# Minibinder variants against a Shinella Hpt domain

The target is an Hpt domain-containing protein from Shinella sp.: MDMNEIKEIFFQECEEQLAELESGLLKLNDGDRDPETVNAVFRAVHSIKGGAGAFGLDDLVSFAHVFETTLDCVRSNKLEPTQDVLKVMLKSADVLADLTNAARDGGSVDEARSRTLIRELEALAHGEVPAAAEAPAPKPAAAAPKAAAPAPVAVEKPPVNDEGFQP

The starting design is an 88-residue minibinder: SMSAEELLEKLRELIERLRREGYMSRRDGQEIFDLIREIGRKLGAEEAFAKMVEIDEEFMERGVSMRLFLDIMEARLDQLRRVYRRQQ

This is the structural model for those sequences.
């Protein structure tokens, strides 16, 4: 088996991991707070980082690392996955996909968008509020000013818990 | 010496045993990494999997849970199995 064949296996895995990442982020956006959902999202990004490192895909490694670090804050309960946070993460998943496809097929990537999301992810990891919305002076309630938690709107309800695997 | 197939089964059994026991030592983690590297060598993918292990080792120094660690190691096992099957 030559190195190009091994690299293609990596990119097929990345496609699967990108789908798992998006699916998990959408579940969180719909109100799922099962720790396993967060773990699955984190594993997907870490897996892409590992494969990218194996093949020297430095831009992909660098973005995945920042994304992974911010996801680790969610996994460790240092960052609440509010709607504003999840919006940044969904955009970051799109950039991760673009970087992966560019590495696979030689296409281009919007570097300014990637740099902007790196800054936003780093800000979230340091406990700063996302700038994505100029949230209306959080009138809801309370003036209980936590950094990142404006939307308890779990409106819809928890989806049925879809963990089908209880081992 | 063990075949790649035998080493893959050994790695699977080790991960499953650690999940069932609910605890692991640092030596257990090192044994997993050594198995991944050895299987990578037998499959002709030594450099790729050695680099993945380096990244995993660096991440472990941050203090991940045992469950998350084993989930990542199971993903490495699945990647090794994909390479193995392509060679069959």

The binder meets a largely helical site through its helices 3 and 4. Helix 3 lies over the target's Phe42, His46, Gly50, Gly53 and Ala54. Helix 4 runs from the target's Glu36 and Arg43 across to Glu13, Glu16, Ile9 and Met1.

All structures and outcomes here are computed, and none has been confirmed by experiment. Each variant is built from, and compared with, the best design so far, called the parent.

## Gln79 to Phe

The Gln79 to Phe variant shows greatly reduced predicted binding. In the parent, this helix 4 glutamine only grazes the target's Glu13. With phenylalanine there, no reliable arrangement of the complex emerges. A bulky nonpolar ring may fit poorly beside a carboxylate, and Gln79 stays.

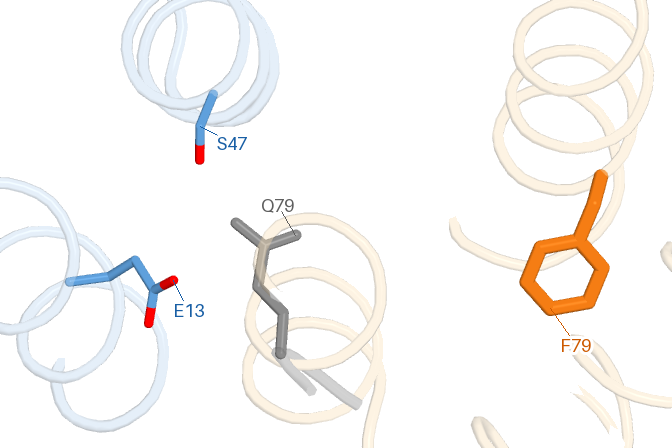
Gln79 (gray) to Phe (orange), laid onto the parent's pose, with target Glu13 and Ser47 in blue. Here and below, any dashes link polar atoms that lie close in one sampled model; the text goes by what most predictions agree on, which may be fewer bonds.

## Leu68 to Ile

Against the parent, Leu68 to Ile comes out worse in predicted binding. On helix 4, leucine rests against the target's Phe42, Arg43 and Arg75. Isoleucine keeps Phe42 but trades the arginines for Asn39 as the binder shifts. Branching closer to the backbone probably suits this surface less well, and leucine is retained.

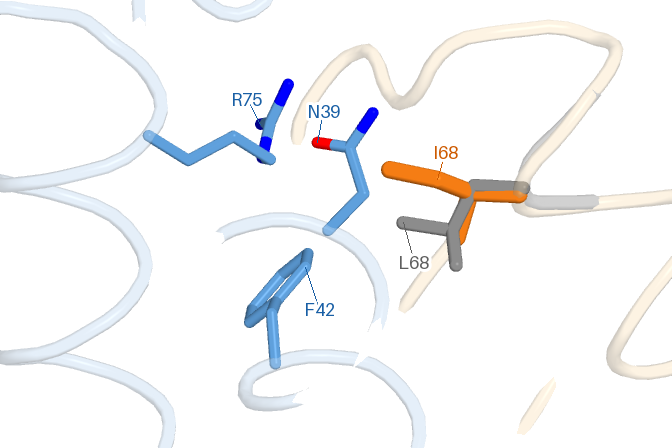
Leu68 to Ile near target Asn39, Phe42 and Arg75, with the parent laid onto the new pose.

## Arg20 to Tyr

For Arg20 to Tyr, the bottom line is that predicted binding is essentially unaffected. The position lies on helix 1, and neither side chain makes lasting contact with the target, which likely explains the indifference. The parent keeps its arginine.

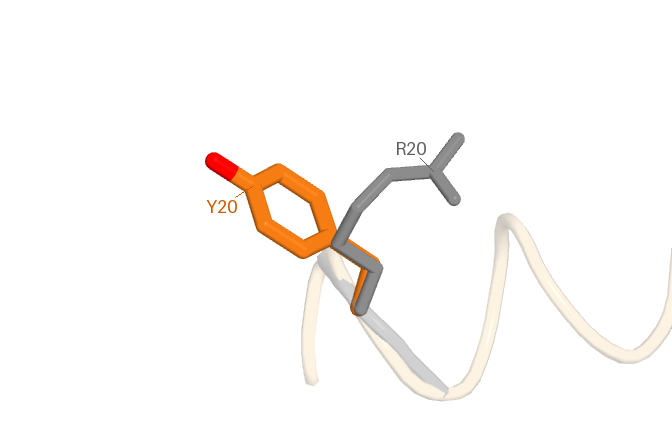
Arg20 to Tyr, with the parent laid onto the new pose and no target residue close enough to draw.

## Arg86 to Ala

If Arg86 is changed to Ala, predicted binding goes up. Near the end of helix 4, arginine lies against the target's Met1 and Ile9, whereas alanine touches only Met1. The binder moves, and its Val83 also loses Met1. Since the gain comes despite these losses, a short side chain may let the helix settle more favorably. This variant becomes the parent.

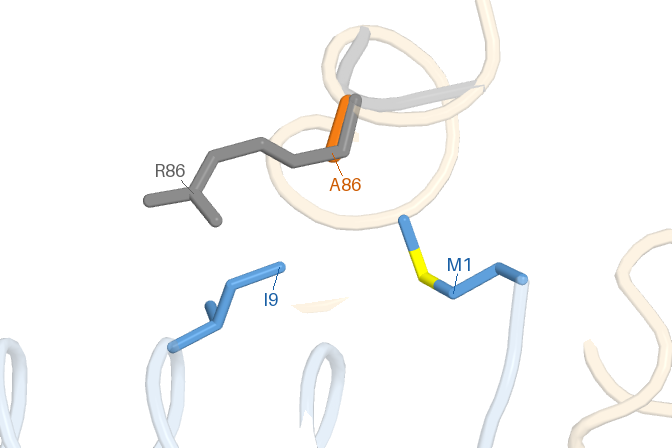
Arg86 to Ala beside target Met1 and Ile9, with the parent laid onto the new pose.

## Gln79 to Arg

Swapping Gln79 for Arg leaves a far weaker predicted binder. In the new parent, the glutamine sits against the target's Glu13 and hydrogen-bonds to it. Arginine could in principle pair with that glutamate, yet the variant has no dependable docking position. Size and geometry seem to matter more than complementary charge, and the change is dropped.

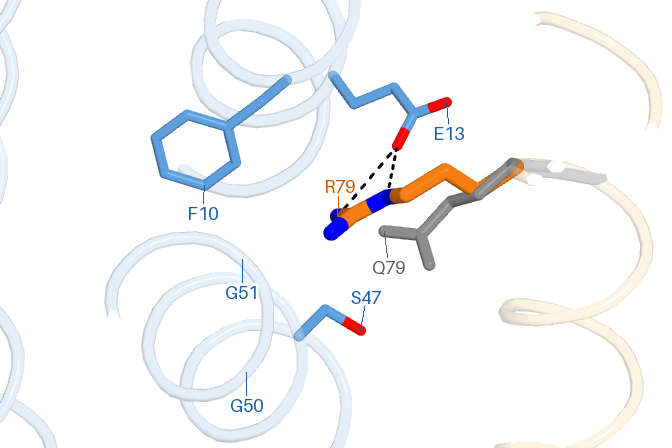
Gln79 to Arg, with target Phe10, Glu13, Ser47, Gly50 and Gly51.

## Gln79 to Met

The Gln79 to Met variant's predicted affinity appears much lower than the parent's. Methionine is close to glutamine in size but cannot supply its hydrogen bond to the target's Glu13, and the binder's placement is again uncertain. Together with Phe and Arg, this suggests a need for both modest size and a polar tip. Gln79 remains.

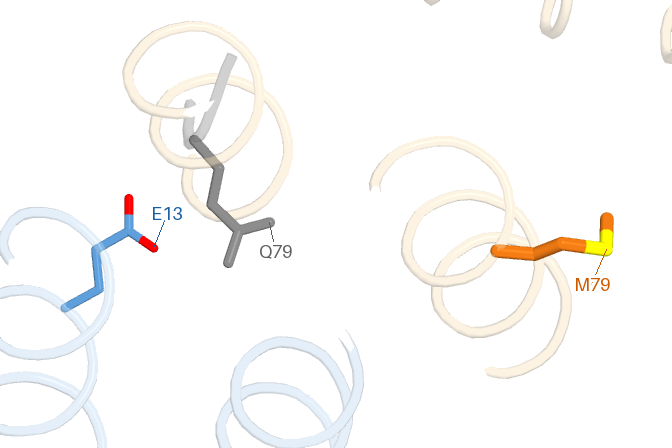
Gln79 to Met beside target Glu13, laid onto the parent's pose.

## Ala86 to Gln

The Ala86 to Gln variant shows reduced modelled binding. Glutamine keeps the target's Met1 and reaches Ile9, as arginine did. The binder shifts, however, separating its Met24 from the target's Phe165 and its Leu68 from Arg43. Both longer residues trail alanine, which suggests that a small side chain is worth more here than reaching Ile9. Alanine stays.

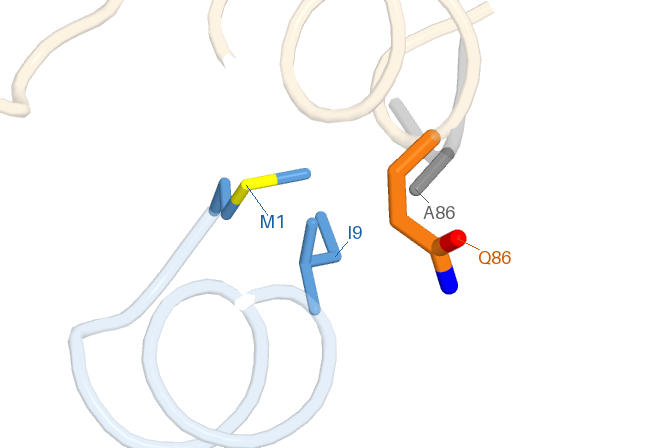
Ala86 to Gln, with target Met1 and Ile9.

## Lys51 to His

Compared with the parent, Lys51 to His is far worse in predicted binding. Both residues lean from helix 3 onto the target's Gly53 and Ala54, although the binder's position changes. The contacts do not explain so large a loss; a flexible lysine may simply lie better on these small residues than a rigid ring does. Lys51 is kept.

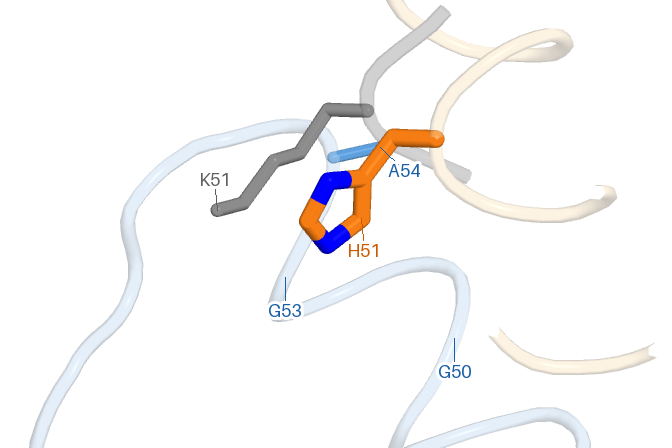
Lys51 to His, with target Gly50, Gly53 and Ala54.

## Met52 to Leu

The net result of Met52 to Leu is poorer predicted binding. This helix 3 methionine touches the target's Ala54, and leucine adds Phe10 and Gly50. As the binder moves, its Ala45 also meets the target's Ile6, and its Phe49 meets Phe10. The broader contact does not pay off, perhaps because branched leucine forces a less favorable fit. Methionine remains.

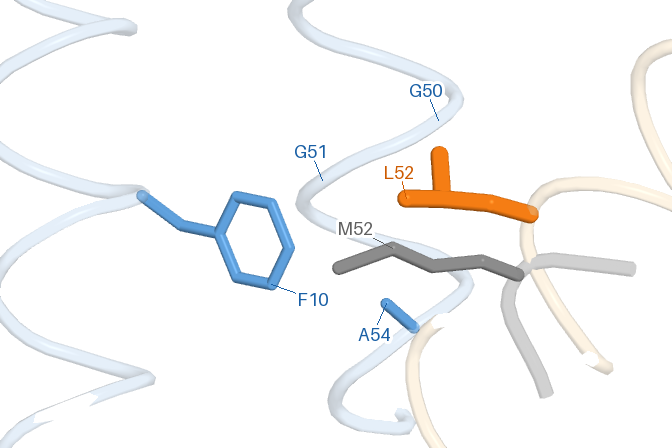
Met52 to Leu, with target Phe10, Gly50, Gly51 and Ala54.

## Ser65 to Phe

With Ser65 changed to Phe, expected binding falls sharply. The serine sits in the loop before helix 4 and has no persistent target contact, yet the variant yields no trustworthy complex. Contacts offer no explanation. Serine often caps the start of a helix, so the loop's shape may depend on it. The parent is unchanged.

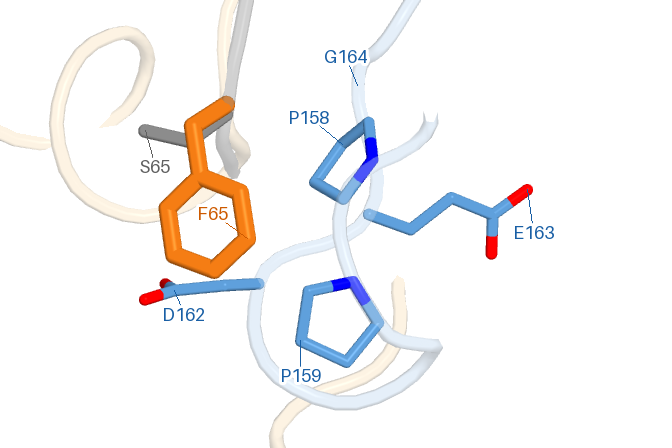
Ser65 to Phe, laid onto the parent's pose, with target Pro158, Pro159, Asp162, Glu163 and Gly164.

## Arg67 to Lys

Putting Lys in place of Arg67 makes a stronger predicted binder. On helix 4, arginine rests on the target's Glu36 and forms a salt bridge with it. Lysine preserves the bridge, though it lies near the like-charged target Arg43. The binder shifts, and its Arg62 gains a salt bridge to the target's Asp72, a plausible source of the benefit. Lys67 joins Ala86 in the parent.

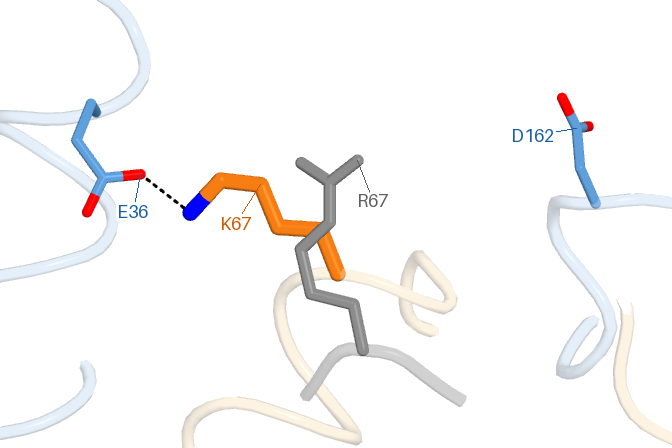
Arg67 to Lys, with target Glu36 and Asp162.

## Gln79 to Phe with Lys67 and Ala86

In this background, Gln79 to Phe appears to give far lower predicted affinity than the parent. The ring replaces an amide that hydrogen-bonds to the target's Glu13, and once more no convincing complex forms. The changes elsewhere on helix 4 do not seem to make this position more tolerant, so glutamine stays.

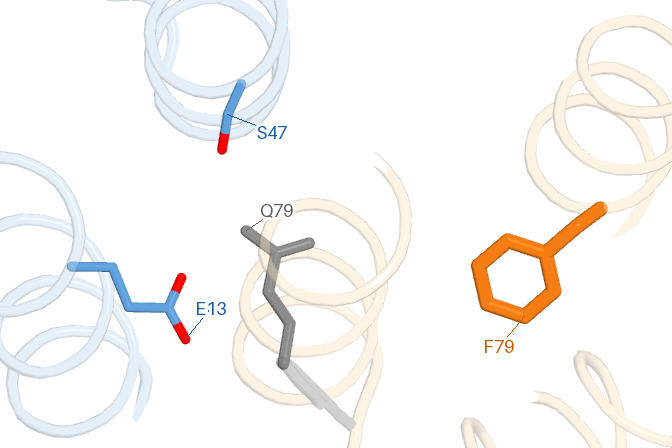
Gln79 to Phe near target Glu13 and Ser47, laid onto the pose of the parent carrying Lys67 and Ala86.

## Lys67 to Gly

The Lys67 to Gly variant shows weaker computed binding. Glycine removes the salt bridge to the target's Glu36 and holds no contact of its own. The binder moves, and its Ile72 loses the target's Arg43. Escaping the nearby positive charge apparently does not repay the lost bridge, and glycine may also loosen the helix. Lysine is retained.

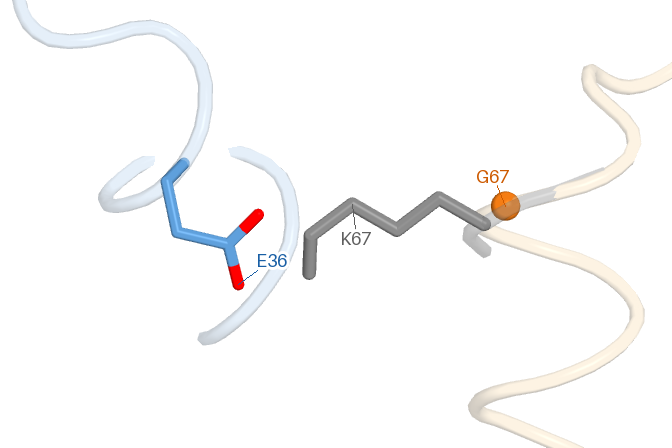
Lys67 to Gly, with target Glu36.

## Glu58 to Ile

Set against the parent, Glu58 to Ile is predicted to bind far worse. This helix 3 glutamate has no stable partner on the target, but with isoleucine the binder finds no well-defined placement. No lost contact accounts for this, although the negative charge may matter at longer range or within the binder. Glu58 stays.

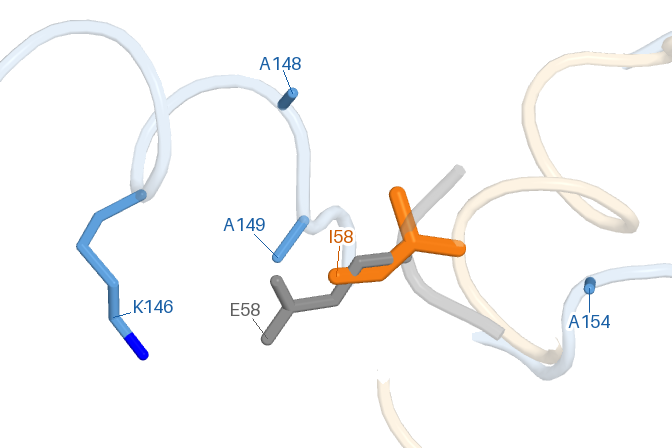
Glu58 to Ile, laid onto the parent's pose, with target Lys146, Ala148, Ala149 and Ala154.

## Phe33 to Lys

The verdict on Phe33 to Lys is much poorer predicted binding. Neither residue engages the target consistently from helix 2, yet the interface rearranges. Binder Ile55 and Phe59 pick up the target's Gly53 and Glu68, respectively. Meanwhile, binder Arg62 loses its salt bridge to Asp72, Arg82 loses its bridge to Glu13, and Ile72 leaves Arg43. Phenylalanine may support the fold that positions the binding helices, and it is kept.

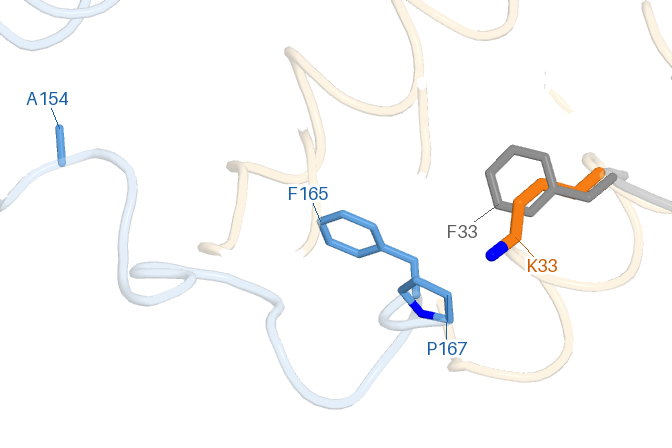
Phe33 to Lys, with target Ala154, Phe165 and Pro167.

## Glu58 to Ser

If Glu58 becomes Ser, predicted binding drops steeply. Neither side chain has a lasting target contact, and the only difference is that binder Lys67 no longer sits near the target's Arg43, which does not explain a loss. Since polar serine and nonpolar isoleucine both fare badly, the carboxylate itself may be what counts. Glutamate remains.

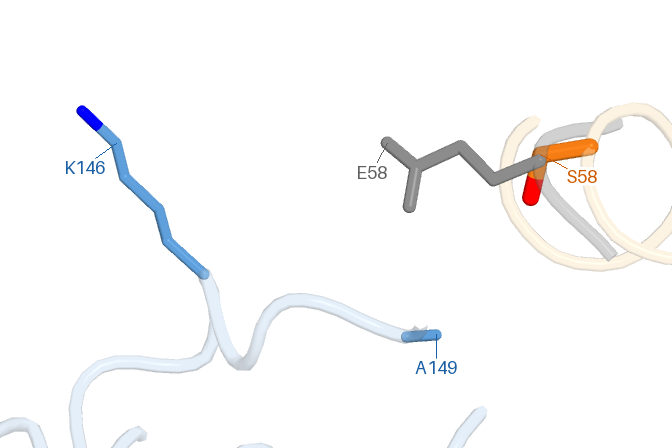
Glu58 to Ser, with target Lys146 and Ala149.

## Asp71 to Asn

Exchanging Asp71 for Asn leaves a much weaker predicted binder. The helix 4 aspartate lies against the target's Arg43 and forms a salt bridge with it, despite the like charge of target Glu36 nearby. Asparagine has nearly the same shape but no charge, and the complex can no longer be placed reliably. The bridge probably anchors the helix, so Asp71 stays.

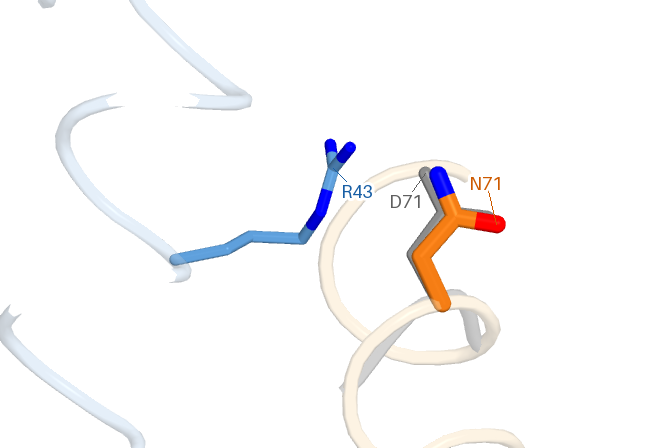
Asp71 to Asn beside target Arg43, laid onto the parent's pose.

## Phe59 to Leu

The Phe59 to Leu variant's modelled affinity appears much higher than the parent's. Both side chains reach from helix 3 to the target's Phe42 and His46, but the binder repositions. Its Glu58 now forms a salt bridge with the target's Lys49, while also nearing the like-charged Glu68, and its Arg62 settles against Phe42. Binder Lys67 moves away from Arg43, and Leu68 gives up Arg75. The smaller leucine plausibly lets helix 3 seat better while still covering the aromatic patch. The change is carried forward.

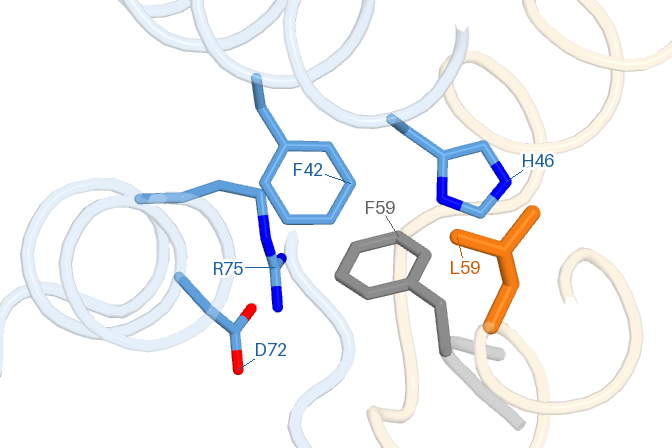
Phe59 to Leu, with target Phe42, His46, Asp72 and Arg75.

## The resulting design

The best design combines Arg86 to Ala, Arg67 to Lys and Phe59 to Leu. Its interface is modelled with confidence, and it is predicted to bind far better than the starting design.

Its sequence is: SMSAEELLEKLRELIERLRREGYMSRRDGQEIFDLIREIGRKLGAEEAFAKMVEIDEELMERGVSMKLFLDIMEARLDQLRRVYRAQQ

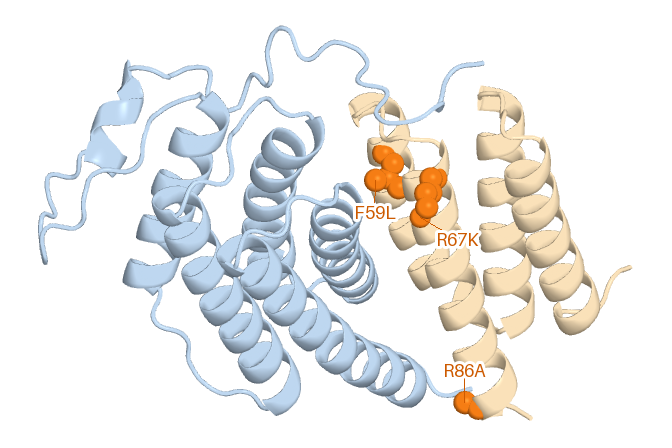
The whole final complex, with the target pale blue, the binder pale orange and the side chains that differ from the start as orange spheres.

## What this target wants from a binder

The predictions favor medium-sized aliphatic side chains over the target's Phe42 and His46. Leucine outperforms phenylalanine at binder position 59 and isoleucine at 68. Over the target's Gly50, Gly53 and Ala54, the flexible, unbranched Lys51 and Met52 are preferred to the replacements tried. Near the target's Met1, position 86 does best with a small alanine.

Around this core, the predictions favor matched polar partners: binder Gln79 for the target's Glu13, Asp71 for Arg43, and Lys67 for Glu36. Binder Glu58 is also favored, and pairs with the target's Lys49 once Leu59 is present. The modelled interface further relies on binder Asp56 at His46, Arg62 at Glu68 and Asp72, and Arg82 at Glu13 and Glu16, although these positions are not varied here.

The changes to avoid are replacing Gln79, removing the charge at 58, 67 or 71, and lengthening the side chain at 86. Binder Phe33 and Ser65 also appear worth preserving, despite having no lasting target contact. Extra contacts alone are a poor guide, since the predictions seem to reward side chains that let helices 3 and 4 settle onto the site together.